# Side-chain changes in a minibinder against a clostridial peptidase C39-like domain

The target is a peptidase C39-like domain-containing protein from Clostridia, possibly a single domain of it: MIERFNYRSNRDIDLGSEPINGQGTGSVSVCRYGLFPMSYNGCEIIAVYNLRLLLGTPRPLCDIAREIYPYGCLVFGVFGTHPYALKRYFNSNGLPVHMIKDYYMFRKVFAGKRYGILSFWNDTTVFKGLHTVCVENTPEGLKVYNRSNKKTEPVIYNSIDDYMDFGRFICGYYVD

The starting design is a 66-residue helical minibinder: DEIEEIIEFMEKNLDSFIHLSDDSLIMVLMIARYMKKNHPNNPAIVKLVKKIFEVVKQILEKRKKQ

A model of the two together, with the target as the first chain:
């Protein structure tokens, strides 16, 4: 029921064709997931959206949210989406995206890959310190999409260690 | 206040946790632990986190008994 209502309202919101940055701004901020706006809880859904755009296999945000909600949404969206639920999403959609829980193993494997997703503990809100971002290895460094609620451009870090560490890391996804 | 509204929502909906998988309950515990770590001096958050721990612990223990 919740997901059907959200799907109808979300599909009418024009998100353009560029990766989403700044989930607290622009059109995405009023999209809904569970009982709350995506400005609060949308980072996992947005990370999948951004990754699929970069892979050239785009999927509307509203479809991604509807697909993940039944198995990934935590407590009507109060806690967002279980970071491990994206593994199920990618498998069921036939995408060659794989999860690693160990930071040092992820770093080693991801060094040879272009695109990925990082899920980690961040100090942002009352109910969650959880954040999830799409990332890209570029010649200039690690490019991070939707780095925060308000930064409307991706941010480039010299390396993954400049952005992430063992203590904050929950899991990472890399694309084969 | 959005934060106060979310706390009130959670306190009214703790009974919904019975529908969560074990994996989801464990993730909720991890998030609740981080909430307390980040807001140790907020009495409403600390109280909510204690309730979450109690509810999840009870559910997981009952599931072990079958």
């Amino acid at each position: 029921m919740i997901e059907r209502f959200n799907y109808r309202s979300n599909r009418d919101i024009d998100l353009g064709s560029e990766p989403i940055n700044g989930q607290g701004t622009g059109s995405v901020s009023v999209c809904r997931y569970g009982l709350f706006p995506m400005s609060y809880n949308g980072c996992e859904i947005i990370a999948v959206y951004n990754l699929r755009l970069l892979l050239g296999t785009p999927r509307p945000l509203c479809d991604i949210a509807r697909e993940i909600y039944p198995y990934g949404c935590l407590v009507f969206g109060v806690f967002g989406t279980h970071p491990y639920a994206l593994k199920r999403y990618f498998n069921s959609n036939g995408l060659p995206v794989h999860m690693i829980k160990d930071y040092y193993m992820f770093r080693k494997v991801f060094a040879g890959k272009r695109y990925g997703i990082l899920s980690f503990w961040n100090d942002t809100t009352v109910f969650k310190g959880l954040h999830t971002v799409c990332v890209e290895n570029t010649p200039e460094g690690l490019k991070v999409y939707n780095r925060s609620n308000k930064k409307t451009e991706p941010v480039i870090y010299n390396s993954i260690d400049d952005y992430m560490d063992f203590g904050r890391f929950i899991c990472g996804y890399y694309v084969d | 206040d959005e934060i106060e509204e979310i706390i009130e929502f959670m306190e009214k909906n703790l009974d919904s946790f019975i529908h969560l998988s074990d994996d989801s309950l464990i993730m909720v515990l991890m998030i609740a632990r981080y909430m307390k770590k980040n807001h140790p001096n907020n009495p409403a958050i600390v109280k909510l986190v204690k309730k979450i721990f109690e509810v999840v612990k009870q559910i997981l223990e009952k599931r072990k008994k079958q």

The site on the target is mostly loops rich in hydrophobic residues, including L35 and F36, the stretch from V75 to F79, and V126 to G129. Target Y40 and P83 lie in helices, and W121 lies in a strand. In the starting design, binder helix 1 runs across F36, V75, F76, V78 and F127, while helix 2 meets F79, H82, P83 and W121. Helix 3 reaches target F127 through binder L48.

All structures and binding effects here come from computation, not from experiment. Each mutant carries one change and is compared with the parent sequence, the best design up to that point.

## M27F

With M27F, in binder helix 2, predicted binding is improved. The methionine touches target H82 and P83. Phenylalanine keeps both and also reaches L74, W121, L130 and I170, which suggests that its ring fills a largely hydrophobic pocket that the slimmer side chain only partly occupies. The gain comes despite the loss of a backbone hydrogen bond between binder D23 and target H82, and of the contact between binder H39 and target V126. This mutant becomes the parent sequence.

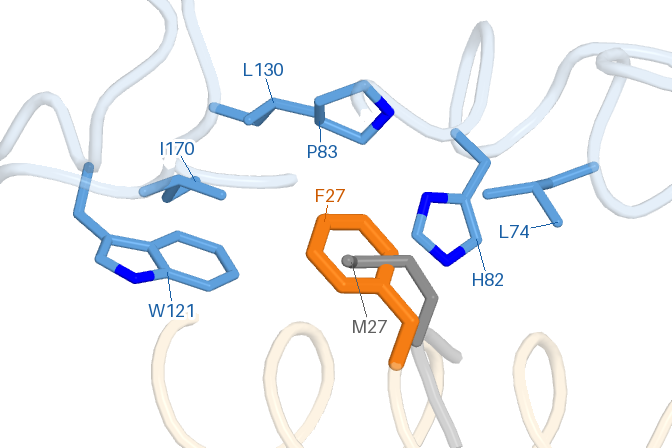
M27F beside target L74, H82, P83, W121, L130 and I170, with the old side chain in gray, the new one in orange and target residues in blue. Here and below, any dashes link polar atoms that lie close in one sampled model; the text goes by what most predictions agree on, which may be fewer bonds.

## I31L

The I31L mutant is a much poorer predicted binder. One turn further along helix 2, I31 rests against target F79, W121 and K128. Leucine keeps the aromatic partners but loses K128. A new hydrogen bond from binder Y34 to the backbone of target D123 and a restored contact between H39 and V126 do not compensate. Leucine and isoleucine are equal in size but branch at different carbons, so shape probably matters here.

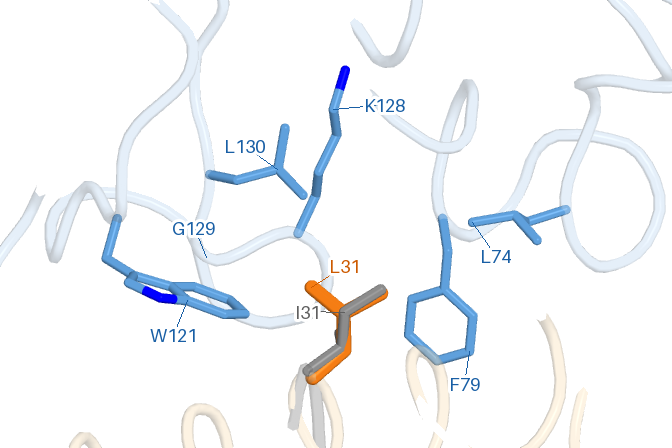
I31L with target L74, F79, W121, K128, G129 and L130.

## I31P

Proline at the same position, I31P, greatly reduces predicted binding. The mutant cannot be placed reliably on the target, so its contacts are unknown. Proline lacks the amide hydrogen needed for helical hydrogen bonding, and it probably distorts helix 2 while giving up isoleucine's fit against F79, W121 and K128.

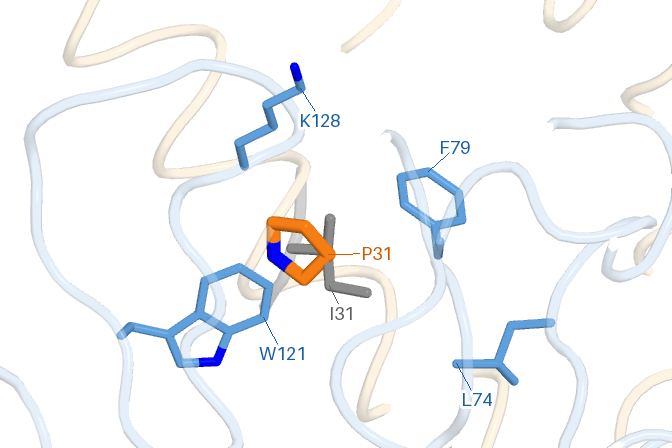
I31P with target L74, F79, W121 and K128.

## V28E

V28E is far inferior by the score. In the parent sequence, this helix 2 valine lies against the ring of target F79, whereas the mutant's binding position is uncertain. A likely cause is the cost of stripping water from a carboxylate in a nonpolar spot that offers no compensating charge.

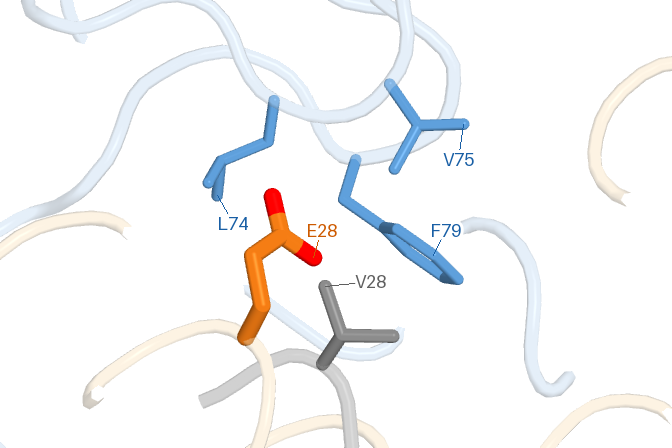
V28E with target L74, V75 and F79.

## I52V

Shortening a helix 3 side chain with I52V reduces predicted binding. I52 only grazes target F79, and valine, one carbon smaller, makes no consistent contact with the target. The lost touch may matter, or the isoleucine may help support the binder's own helices.

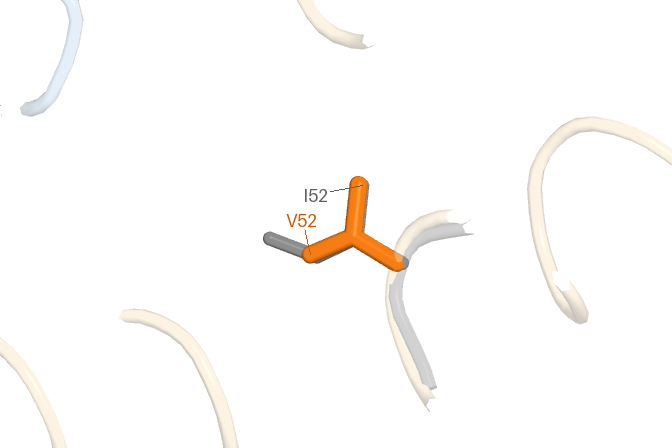
I52V, with no target residue close enough to be drawn.

## F17I

F17I, in helix 1, gives a much poorer predicted binder. Both the old and the new side chain touch target V75, so the contacts do not explain the drop. The broad ring may cover the valine more fully or fit better into the binder's core.

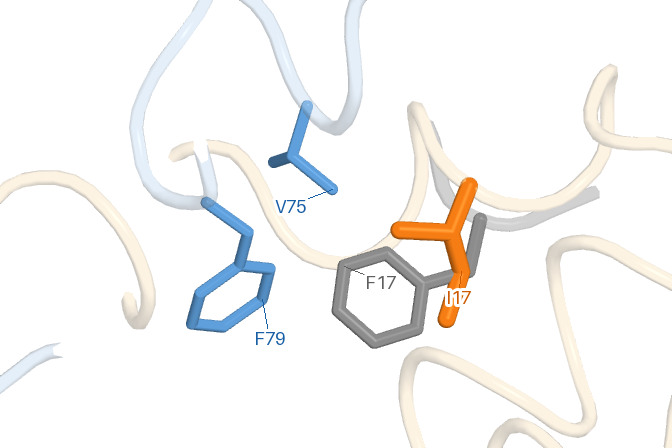
F17I with target V75 and F79.

## F9H

Predicted binding is sharply reduced by F9H. From helix 1, F9 sits among target L35, F36, F76 and V78, an entirely nonpolar group. With histidine, the prediction yields no trustworthy complex. Its ring is smaller and carries nitrogens that favor hydrogen bonding, which plausibly makes it a poor match for this patch.

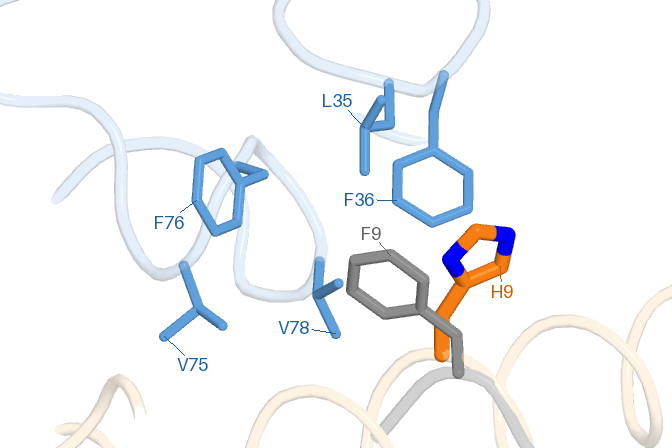
F9H with target L35, F36, V75, F76 and V78.

## K37Q

The K37Q mutant is inferior by the score. K37, in helix 2, forms a salt bridge with target D123. Neutral glutamine has no lasting partner on the target, although binder H39 regains its contact with V126. Loss of the charge pair is the simplest explanation.

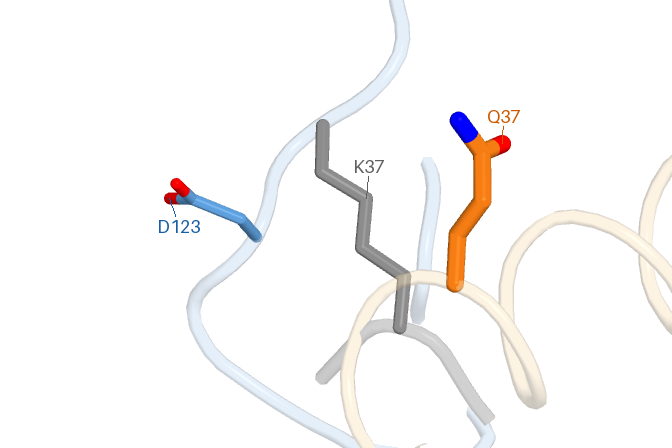
K37Q with target D123.

## F27W

Enlarging the ring at position 27 with F27W greatly reduces predicted binding. Tryptophan retains target L74, H82, P83, W121 and I170, adds Y84 and forms a hydrogen bond to H82, but it loses L130. Elsewhere, binder H39 and I45 gain target V126 and L48 gains F127, while I3 loses F127 and I31 loses K128.

This rearrangement suggests that tryptophan is too bulky for the pocket and shifts the binder. Added contacts do not guarantee a better fit, and the parent sequence keeps F27.

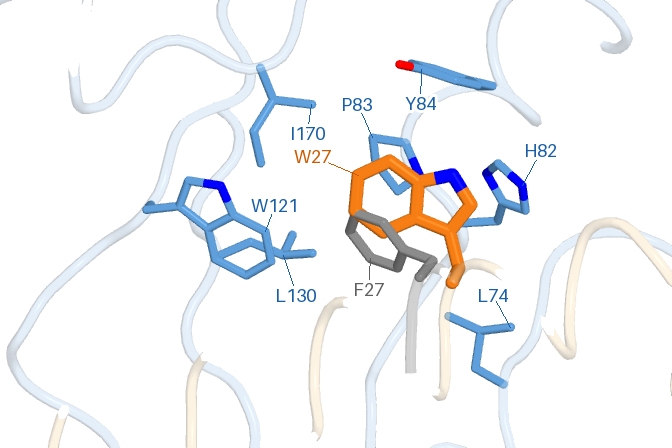
F27W with target L74, H82, P83, Y84, W121, L130 and I170.

## K37Y

K37Y makes a poorer predicted binder. Like glutamine, tyrosine gives up the salt bridge to target D123 and finds no stable contact in its place. Binder I31 also loses target K128. Two quite different neutral side chains both fall short of lysine, supporting the inference that the positive charge is useful here.

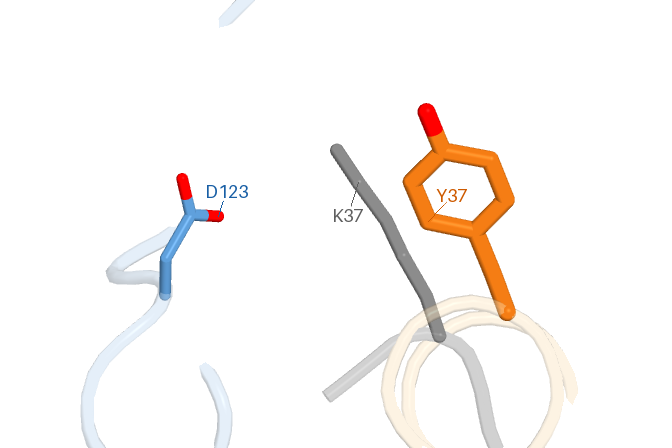
K37Y with target D123.

## N38D

With N38D, predicted binding is essentially unchanged. The asparagine, in helix 2, only brushes target N122, D123 and G129. Aspartate forms a hydrogen bond with target W121 and a salt bridge with R168, but it also presses against the like-charged D123.

The surroundings shift too. Binder M30 gains target I170, Y34 gains R168, and K37 comes close to the positive charge of R168. Meanwhile, F27 and M30 lose W121, and I31 loses K128. The gains and losses appear to cancel, and the change is not carried forward.

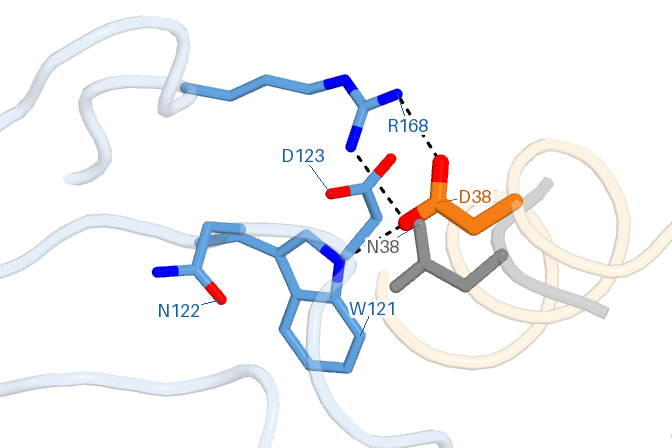
N38D with target W121, N122, D123 and R168, the old binder laid onto the new pose.

## F9Y

Adding a hydroxyl group through F9Y leaves the mutant far inferior by the score. Tyrosine still meets target L35, F36 and V78, but no longer F76. Binder I3 also loses target F127, and I31 loses K128. Taken with F9H, this suggests that the patch favors a wholly nonpolar ring, and that aromatic character alone is not enough.

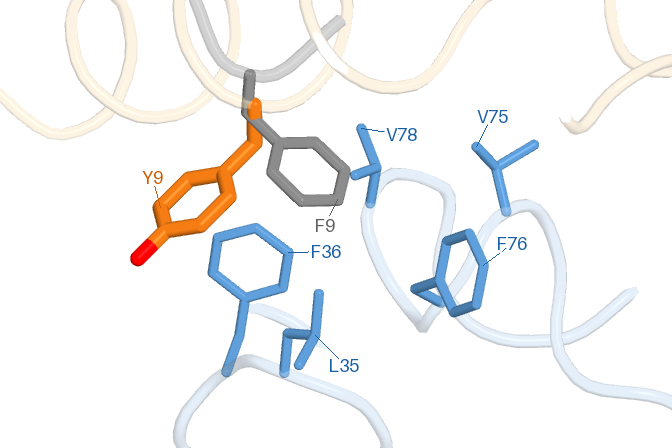
F9Y with target L35, F36, V75, F76 and V78.

## V28P

The V28P mutant shows a large reduction in predicted binding. As with glutamate, no dependable bound arrangement emerges to compare with valine's contact on target F79. Proline probably disrupts helix 2 right beside F27. Together, the two changes suggest that position 28 needs a side chain that is both nonpolar and compatible with a helix.

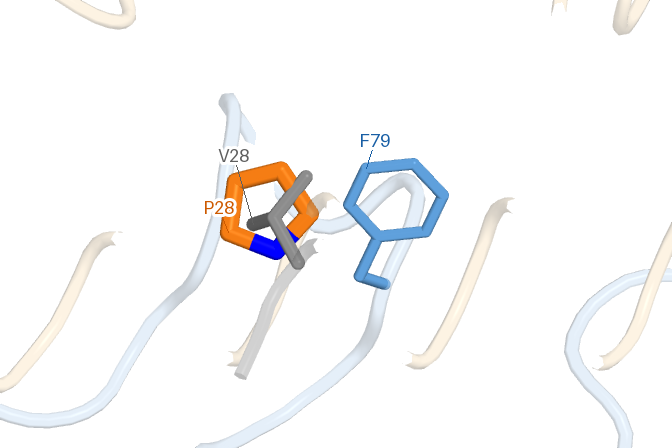
V28P with target F79, the variant laid onto the earlier design's pose.

## M10W

M10W, in helix 1, is a much poorer predicted binder. The flexible methionine lies among target V75, V78, F79 and F127. The tryptophan mutant does not settle into a credible position on the target. Its large, rigid ring system may simply not fit between the two proteins.

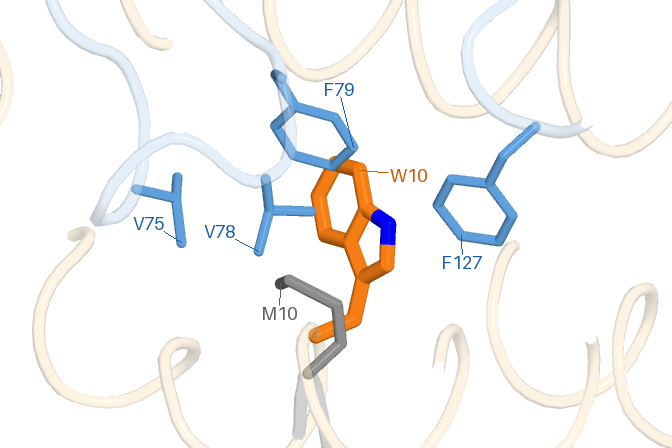
M10W with target V75, V78, F79 and F127, the variant laid onto the earlier design's pose.

## I6L

The I6L mutant is superior by the score. In the parent sequence, this helix 1 isoleucine touches target Y40 and F127. Leucine keeps both and reaches F36, a contact that I6 makes in the starting design but lacks after M27F. Binder I3 loses F127.

Leucine branches further from the backbone and favors helices more strongly, and either property may help. The same exchange is very costly to predicted binding at position 31, so its value depends on the surroundings. The parent sequence is now I6L/M27F.

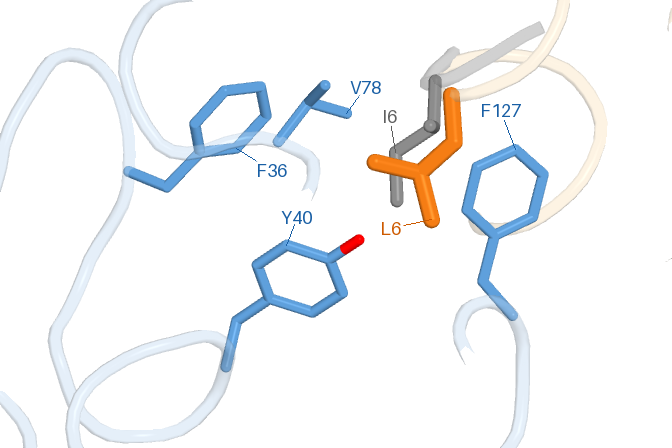
I6L with target F36, Y40, V78 and F127.

## L20I

With L20I, predicted binding is greatly reduced. Position 20 lies in the loop between binder helices 1 and 2, and both side chains make only glancing contact with target V75. Binder I31 loses target K128, but the contacts say little about why the effect is so large. Branching next to the backbone may alter the loop and, through it, the placement of helix 2.

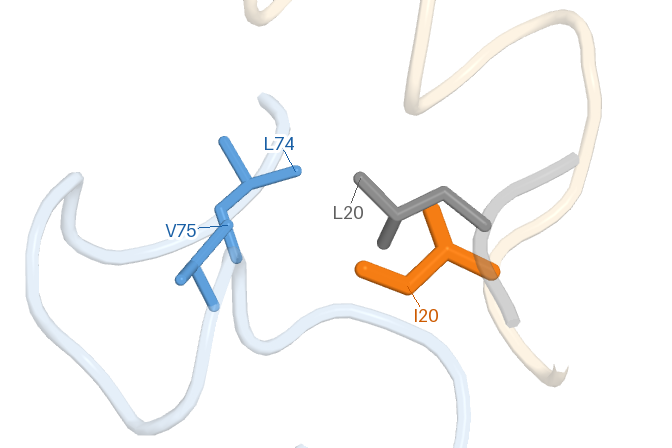
L20I with target L74 and V75.

## M10T

M10T yields a better predicted binder. Threonine keeps only target F79, giving up methionine's contacts with V75, V78 and F127. Elsewhere, binder I45 gains target F127 and M35 loses F79.

The direct contacts alone do not account for the gain. Read alongside M10W, the result suggests that space is tight here and that a short side chain lets the neighboring residues settle better. The parent sequence becomes I6L/M10T/M27F.

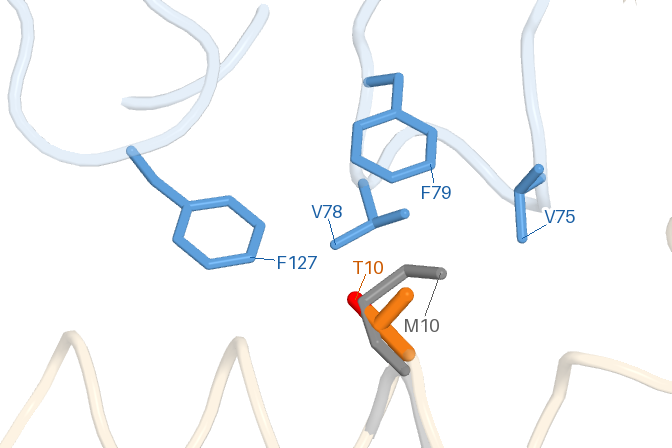
M10T with target V75, V78, F79 and F127.

## N38K

N38K leaves predicted binding about the same. Lysine replaces asparagine's faint contacts with target N122 and D123 by a salt bridge to D123. The energy of such a pair may be offset by lost hydration and side-chain freedom. Neither charge at position 38 makes a clear difference, and the parent sequence keeps asparagine.

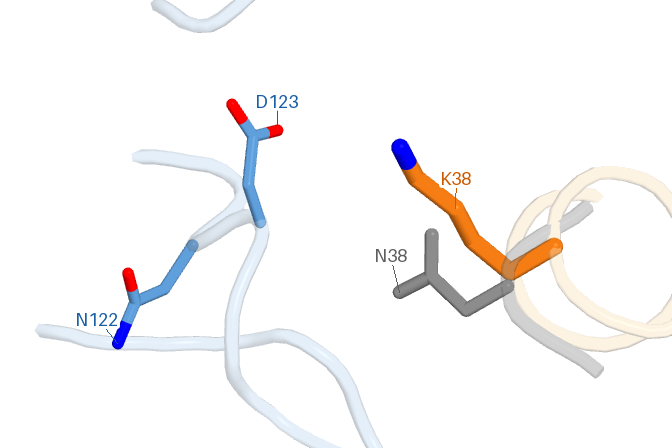
N38K with target N122 and D123.

## The final design

The best design overall is I6L/M10T/M27F: DEIEELIEFTEKNLDSFIHLSDDSLIFVLMIARYMKKNHPNNPAIVKLVKKIFEVVKQILEKRKKQ

It is a far better predicted binder than the starting design, and its interface is modelled with confidence. Around the changed positions, binder N13 meets target F76, and both I45 and L48 rest against F127. Binder Y34 forms a hydrogen bond with target D123, and H39 forms one with the backbone of V126.

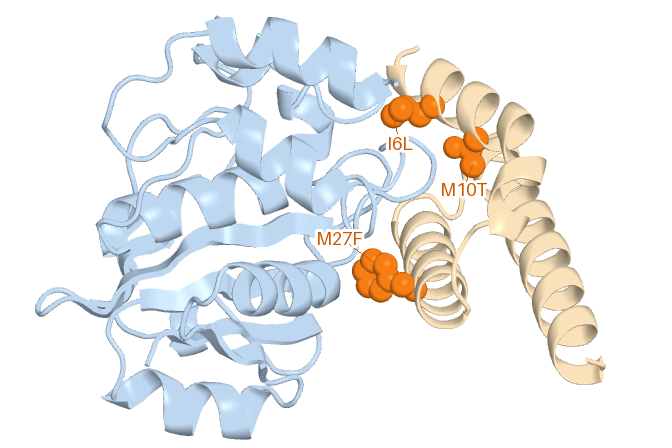
The whole final complex, with the target in pale blue, the binder in pale orange and the side chains that differ from the start as orange spheres.

## What this target wants from a binder

The predictions favor a mainly hydrophobic interface with closely matched shapes. On binder helix 2, phenylalanine at 27 suits the pocket formed by target L74, H82, P83, W121, L130 and I170. Valine at 28 and isoleucine at 31 cover target F79, with I31 also reaching W121 and K128. Lysine is preferred at 37, probably for its charge near target D123, while position 38 tolerates either charge.

On helix 1, the predictions favor leucine at 6 against target F36, Y40 and F127, and phenylalanine at 9 against L35, F36, F76 and V78. A short threonine suits position 10 beside F79, and phenylalanine suits 17 beside V75. L20 and I52 are worth keeping despite their slight contact with the target.

The predictions argue against tryptophan at 10 or 27, polar rings at 9, glutamate at 28, and proline at 28 or 31. They also call for care with exchanges between leucine and isoleucine, which look conservative but can shift predicted binding in either direction.